Mutating a minibinder against a STAS domain protein from Opitutae

The surface that this minibinder covered on its target, a STAS domain-containing protein from Opitutae, was mostly helical, with exposed phenylalanine, valine and leucine side chains among polar and charged ones. The structures and binding outcomes described here were all computed, and none came from an experiment.

Target sequence: MADSTKPIFLVDAYADPVVVRIDGRASFLNSAALKDFFTAMIGQGKTRFAVDFKACASMDSTFLGVLAGAAIQLRRLSPPGSLTLVRVGERNLELIRNLGLHRLAVVDPGQVSIPEQGGQALDAKALGEVESARMVLEAHENLVATDADNAAKFQDVLTFLRAQIGGR

Starting binder, 63 residues: DDILELIGIMTFLMANEKPPISENELKYFKEKYEKFKKKYKDSGNPIIQRLLRRFKEMLKEKQ

Predicted starting complex, target first:
């Protein structure tokens, strides 16, 4: 209850690469704002992004699907952009590898230039039930696009979400 | 919304193929499973029933 005011994503849109820092649990509950942030920044011409996992306590596949979506979008640019994941840690790396995100993003490249402080908190974005289901579905479709084995992994969830939104 | 909570728990478990979860977390997820099972027991929707079956399977894998 007391933790509802603490931001999960801190961003620096003026850095190059653009920086996203995770402070806590990155999940379907808070990834809508992050998805919008990536979309807005890429639309403004930003092409290089870094995500700092040092303070990432846990994450789910919806969050990783949002990252996958950003990575796919960046790779389609001419010239291609990039998504770099830094200070990932062993546990979080396991999840990233399990879902294949390491194929689209650069993981811990050994050159880290992340500001120690600063950045702007992303405000939480409240979504309705249908909008939330659509975001979760899109994130998992991004994971399938990343690694086709994810289709089988999430089959039952994908089937349910598609039915919930009326056959997207 | 209970359905989105169910989906969130299941996708968390799917992404964590090795059991990184604690005994307290496992107990919590089992309690959630029983709650969802009871809530949807009379649902004729085969997709929801398949989802619950998969959830039960994943909980057994984490034991």
């Amino acid at each position: 209850m007391a933790d509802s005011t603490k931001p999960i994503f801190l961003v620096d849109a003026y850095a190059d690469p653009v920086v996203v820092r995770i402070d806590g649990r990155a999940s379907f509950l808070n990834s809508a704002a992050l998805k919008d942030f990536f979309t807005a920044m890429i639309g403004q011409g930003k092409t290089r992004f870094a995500v700092d996992f040092k303070a990432c306590a846990s994450m789910d596949s919806t969050f990783l699907g949002v990252l996958a979506g950003a990575a796919i979008q960046l790779r389609r640019l001419s010239p291609p952009g990039s998504l770099t994941l830094v200070r990932v840690g062993e546990r979080n790396l396991e999840l990233i590898r399990n879902l294949g995100l390491h194929r689209l993003a650069v993981v811990d490249p050994g050159q880290v230039s992340i500001p120690e402080q600063g950045g702007q908190a992303l405000d939480a974005k409240a979504l309705g039930e249908v909008e939330s289901a659509r975001m979760v579905l899109e994130a998992h479709e991004n994971l399938v696009a990343t690694d086709a084995d994810n289709a089988a992994k999430f089959q039952d969830v994908l089937t349910f979400l598609r039915a919930q939104i009326g056959g997207r | 919304d209970d359905i989105l909570e169910l989906i969130g728990i299941m996708t968390f478990l799917m992404a964590n193929e090795k059991p990184p979860i604690s005994e307290n977390e496992l107990k919590y997820f089992k309690e959630k499973y029983e709650k969802f099972k009871k809530k949807y027991k009379d649902s004729g929707n085969p997709i929801i029933q398949r989802l619950l079956r998969r959830f039960k399977e994943m909980l057994k894998e984490k034991q």

The binder's first helix laid I3, L4, I7, T11, M14 and A15 along the target. From its third helix, I47, I48 and L51 gathered around target F160, while R50 paired with target D156. A script chose the mutations, applying each set to the best design so far.

The first variant combined M14K and E17D. M14 had rested on target F154 and V157, and E17, in the following loop, had formed a salt bridge with target K153. With both in place, the target was predicted to be engaged worse than by the starting design. No reliable binding geometry emerged, so neither loss could be singled out.

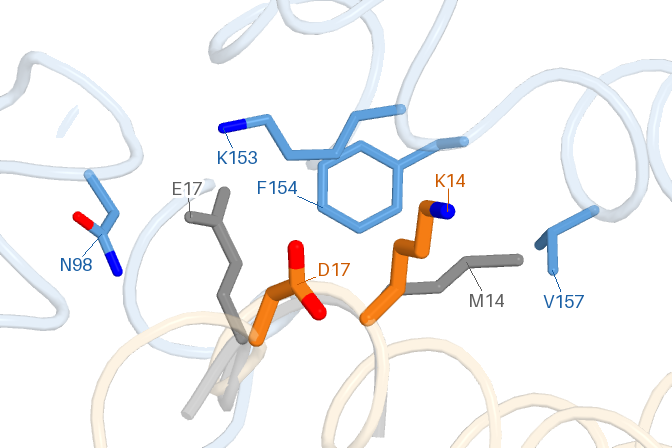
M14K and E17D near target K153, F154 and V157, with old side chains gray, new ones orange and target residues blue. Throughout, dashed lines are the polar contacts of just the one model drawn; a bond that most other predictions lack is treated as absent in the text.

Next, M14K was paired with T11A, which shortened a threonine lying against target H140 and V157. Judged against the starting design, this variant's predicted hold was looser. Its placement was again uncertain, and the shared lysine, a charge where methionine had met hydrophobic side chains, became a suspect.

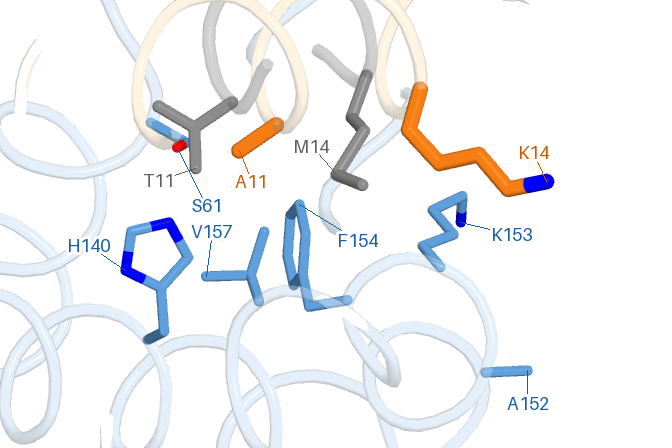
T11A and M14K with target H140, F154 and V157.

I3L altered a contact with target F160, and P19L replaced a loop proline with no consistent partner. Together they were predicted to enhance affinity, and both were carried forward. L3 stayed on F160 and L19 brushed target R91, E94 and N98, although binder E17 lost its salt bridge. Either a better fit on the ring or the loop's added reach might have helped.

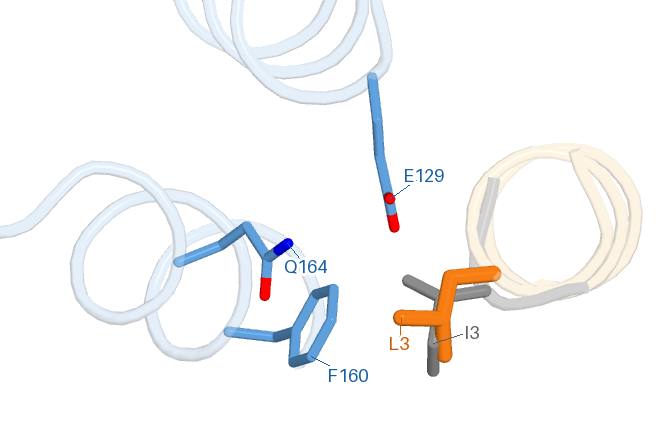
I3L beside target E129, F160 and Q164.

L4S removed a leucine lying on target S132 and A133, while T11L enlarged the residue facing target H140, F154 and V157. Predicted binding held about steady, and the pair was not kept. S4 had no lasting contact, L11 retained the threonine's partners, and binder A15 gained a backbone hydrogen bond to target N98, so losses and gains may have cancelled.

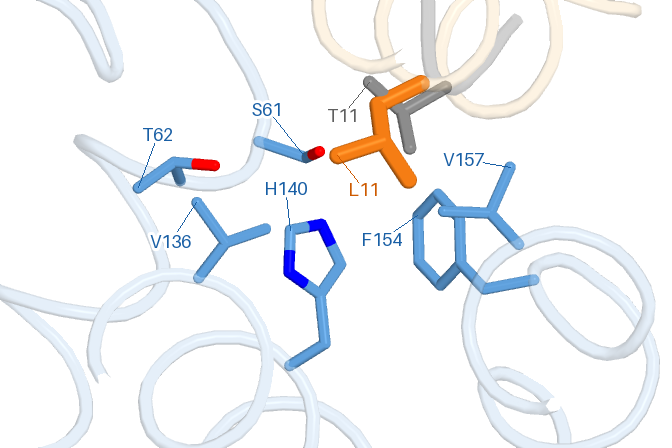
T11L among target H140, F154 and V157.

L4T changed the same leucine, together with A15V at an alanine that had only grazed target L95, N98, L99 and F154. The model engaged the target less well than the best design so far. T4 met target F28 and V15 met target S61, while binder I7 came off target V157. The β-branched side chains may have shifted the first helix.

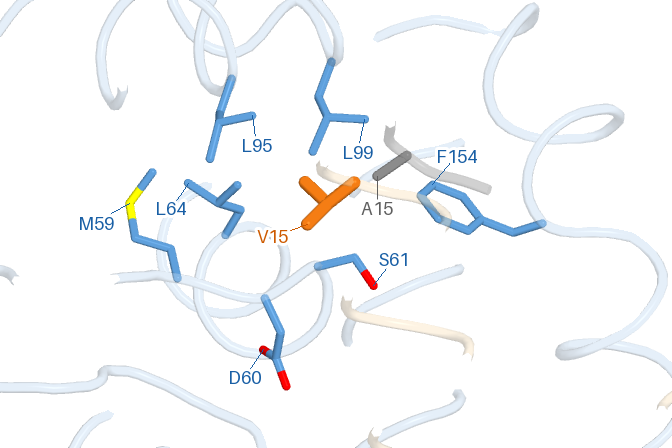
A15V with target S61, L95, L99 and F154.

L3I restored isoleucine beside target F160, and M14K replaced the methionine then spanning target K153, F154 and V157. The computed hold was looser than that of the best design so far. I3 still reached F160, but K14 lost V157, suggesting that lysine was a poor substitute on this nonpolar patch.

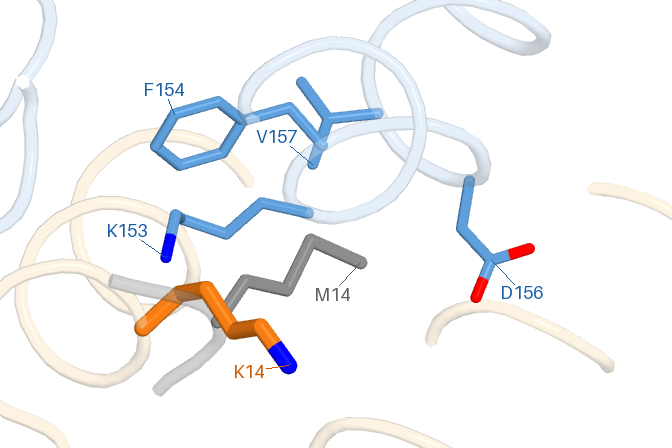
M14K against target K153, F154, D156 and V157.

T11A and L51V trimmed two residues that shared target V157, with L51 also covering target D156 and F160. The combination was predicted to reduce affinity. Both smaller side chains made only glancing contacts, so trimming the two helices at once probably left the interface underfilled.

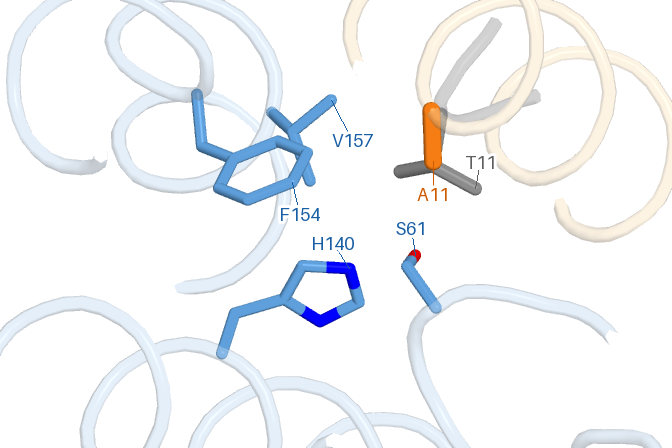
T11A facing target S61, H140, F154 and V157.

T11A was then combined with R50A, at the arginine paired with target D156. Predicted binding weakened sharply, and the binder could not be placed with confidence. Losing the salt bridge was a plausible cause, though R50A was not tested alone.

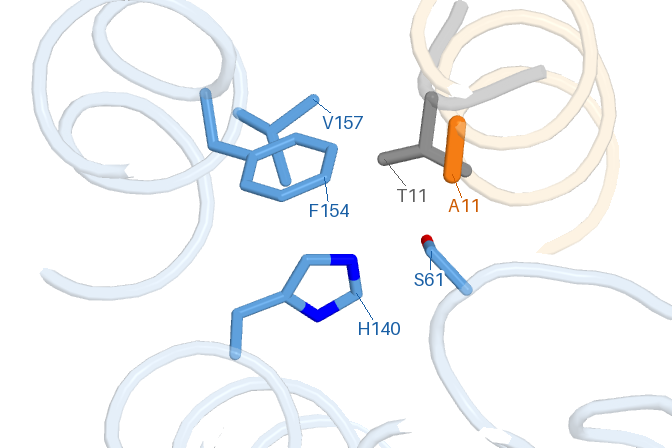
T11A and nearby target H140, F154 and V157.

L19D changed the loop leucine near target R91, E94 and N98, and R54Y replaced a third-helix arginine resting on target D156. With these in place, modelled engagement was poorer. D19 sat close to the like charge of E94, Y54 found no steady partner, and binder I7 lost target V157. Repulsion and lost packing could both have contributed.

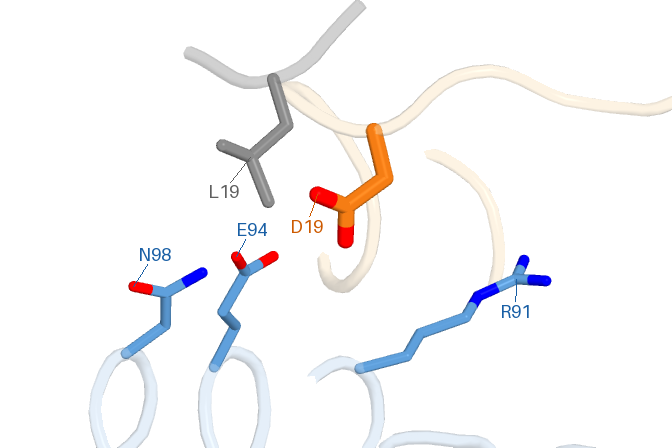
L19D near target R91, E94 and N98.

I47L, on its own, changed a third-helix residue lying on target F160. Against the best design so far, its predicted hold was firmer, and it was kept. L47 touched the same residue, so the contacts did not explain the gain; leucine may have suited the ring or the helix better.

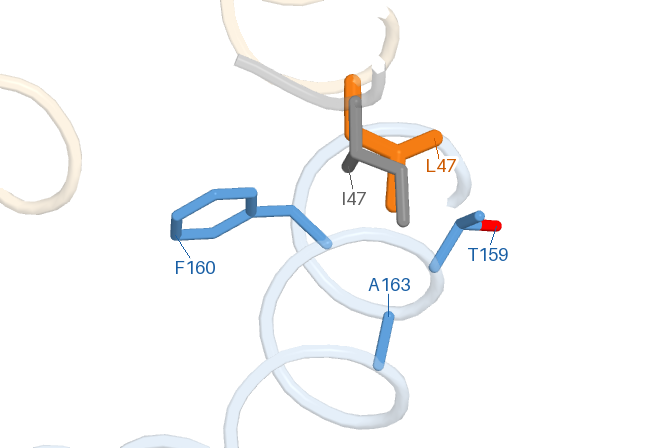
I47L beside target T159, F160 and A163.

D1S replaced the N-terminal aspartate, close to the like-charged target E129, and M14R replaced the methionine on target F154 and V157. This was computed to be an affinity-reducing change. S1 hydrogen-bonded to E129, but R14 lay on target K153 and F154 without V157. As with lysine, a charge at position 14 seemed the likelier liability.

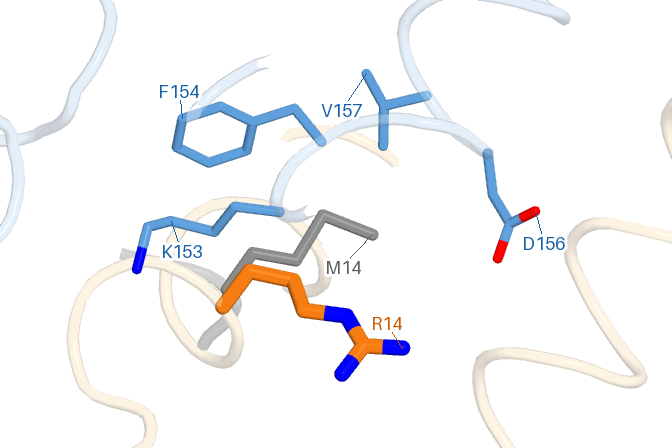
M14R with target K153, F154, D156 and V157.

M14W and A15I enlarged that methionine and its neighbour, an alanine that touched target L99 and F154 and made a backbone hydrogen bond to target N98. Predicted binding weakened greatly. W14 rested only on target K153, and I15 met target D60, S61, L95 and F154. Binder T11, L19 and L51 all lost contacts, as though the added bulk had levered the binder out of position.

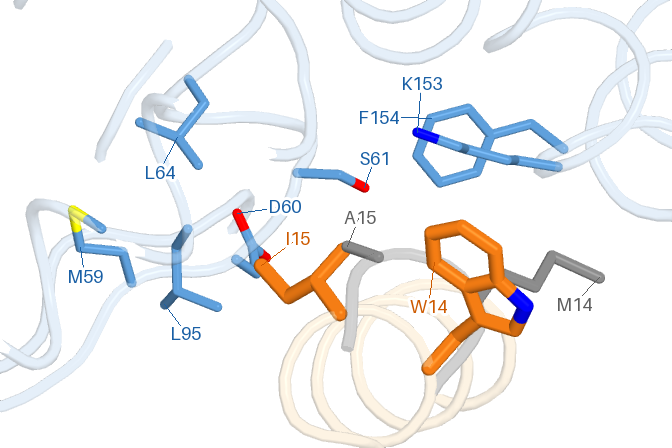
A15I and M14W among target D60, S61, L95, K153 and F154.

G8S and N16H changed first-helix residues that had scarcely reached target F28 and L95, respectively. With the pair in place, the target was predicted to be better engaged, and both were retained. S8 and H16 now packed against those partners, binder T11 hydrogen-bonded to target S61, and binder L19 settled on target N98. Filling out these marginal contacts probably helped, though the credit could not be divided.

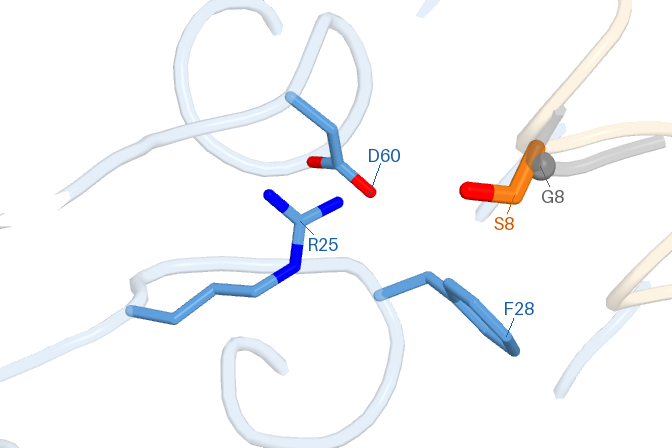
G8S near target R25, F28 and D60.

D1S and T11A came next. D1 had been skimming target M1 and E129, while T11 had its bond to target S61 and lay on target H140, F154 and V157. The predicted hold was firmer than that of the best design so far, and both were adopted. S1 hydrogen-bonded to E129, A11 kept H140 and F154, and binder L19 gained target L95, although binder L51 lost V157. Removing a negative charge near E129 may have helped. The earlier setbacks with T11A might have reflected its companion mutations or the different background.

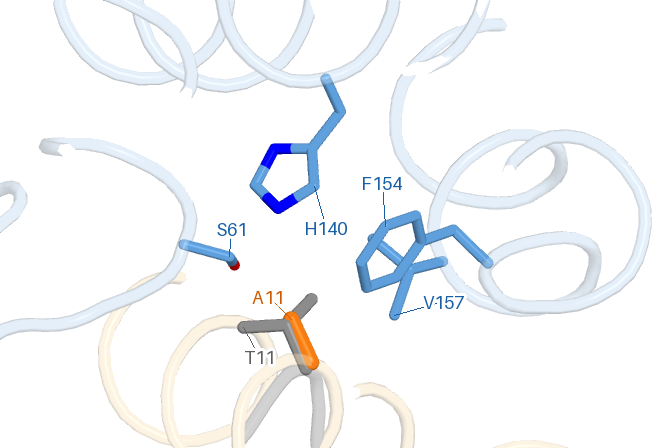
T11A with target S61, H140, F154 and V157.

A11Q lengthened that alanine on target H140 and F154, and L51R replaced the leucine on target D156 and F160. The predicted result was a large reduction in affinity, with no dependable model of the complex. Long polar side chains were presumably hard to accommodate among these aromatic rings.

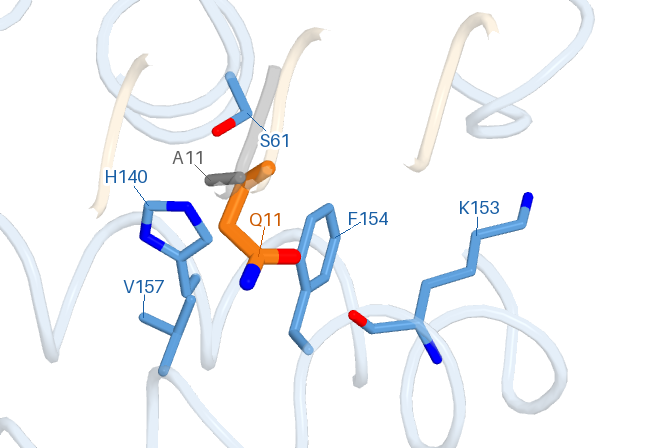
A11Q beside target S61, H140, F154 and V157.

S8Q extended the serine on target F28, and R50Q neutralized the partner of target D156. Computed binding stayed about level, and neither was carried forward. Q8 kept F28, reached target V136 and hydrogen-bonded to target T62, while binder A11 lost target H140. Q50 hydrogen-bonded to D156, so a neutral donor might stand in for the salt bridge, unless Q8 was masking a cost.

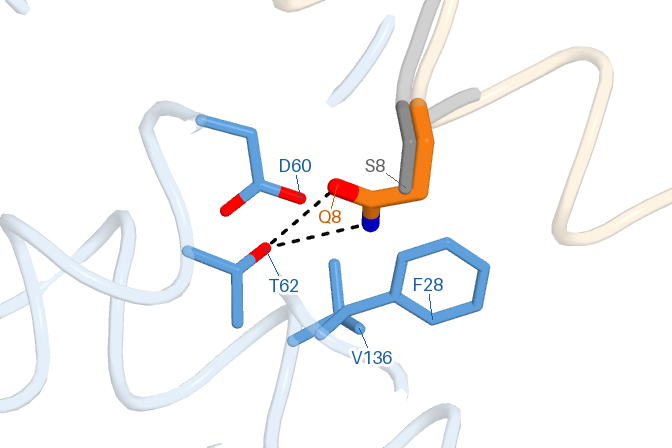
S8Q with target F28, D60, T62 and V136.

I21Q changed a loop isoleucine in faint contact with target R91. With it in place, predicted engagement was worse. Q21 only brushed target E94. Elsewhere the first helix gained some contacts, but binder L19 lost target E94 and L95, and binder A11 lost target H140. The isoleucine may have mattered mainly by shaping the loop.

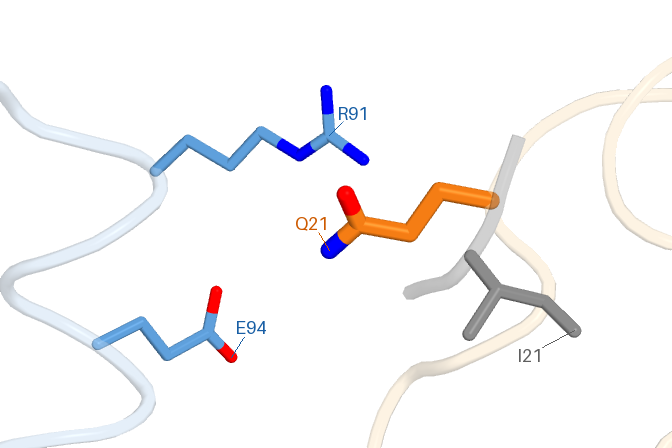
I21Q near target R91 and E94.

A11D put an acid in place of the alanine on target H140 and F154, and M14Y put a ring in place of the methionine on target K153, F154 and V157. The modelled hold was far looser than that of the best design so far. D11 hydrogen-bonded to target S61 and H140, and Y14 kept the methionine's partners, but binder residues 11 and 15 both lost F154. Burying a carboxylate may have cost more than its bonds repaid, and the tyrosine may have added crowding.

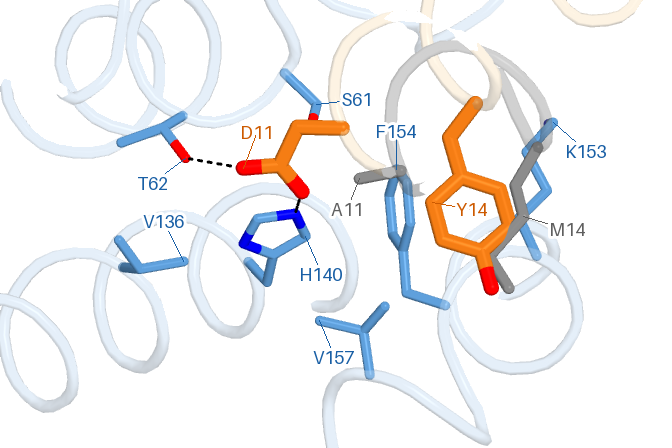
A11D and M14Y among target S61, H140, K153, F154 and V157.

A15K replaced the alanine against target N98 and F154, and I48V shortened a contact with target F160. Together they were predicted to reduce affinity severely. K15 made extensive contacts, including hydrogen bonds to target N98 and N150, but binder M14 came off target F154 and V157, and V48 no longer held F160. The new polar contacts apparently could not replace that hydrophobic packing.

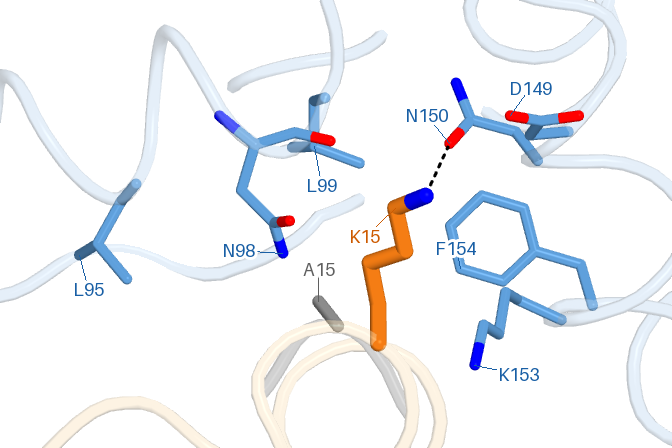
A15K with target N98, L99, N150, K153 and F154.

The best design overall carried D1S, I3L, G8S, T11A, N16H, P19L and I47L. It was predicted to bind far better than the start, with a confidently modelled interface.

Final sequence: SDLLELISIMAFLMAHEKLPISENELKYFKEKYEKFKKKYKDSGNPLIQRLLRRFKEMLKEKQ

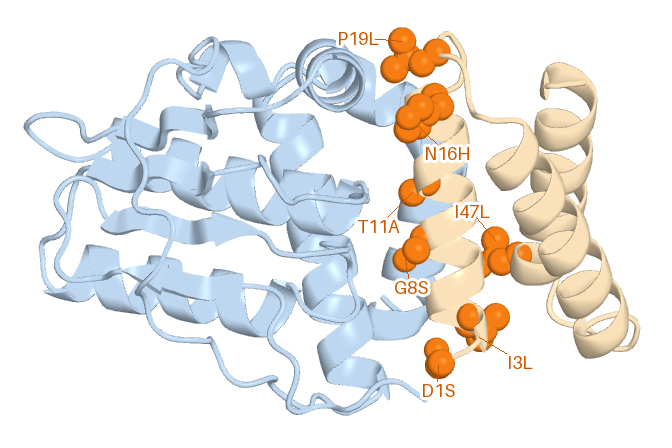
The whole final complex, with the target pale blue, the binder pale orange and side chains that differ from the start as orange spheres.

The predictions favored a binder that covered target F154, V157 and F160 with nonpolar side chains. Binder L3, I7, L47, I48 and L51 surrounded F160, and leucine at 47 was the only gain traced to a single mutation. Methionine at 14 spanned F154 and V157, and every variant with a charged or aromatic residue there fared worse, though always alongside another mutation. With the same caveat, position 15 did best as alanine, while position 11 could take alanine, threonine or leucine but fared badly in variants with glutamine or aspartate.

Around that core, the favored binder had serine at 1 for target E129, serine at 8 on target F28, histidine at 16 and leucine at 19 near target L95, and isoleucine at 21 in the loop. Its E25 paired with target R91, and arginine, or perhaps glutamine, at 50 served target D156. The predictions argued against placing acids beside target E94 or E129, adding bulk at binder position 15, shortening the side chains around target F160, and trading hydrophobic packing for extra hydrogen bonds.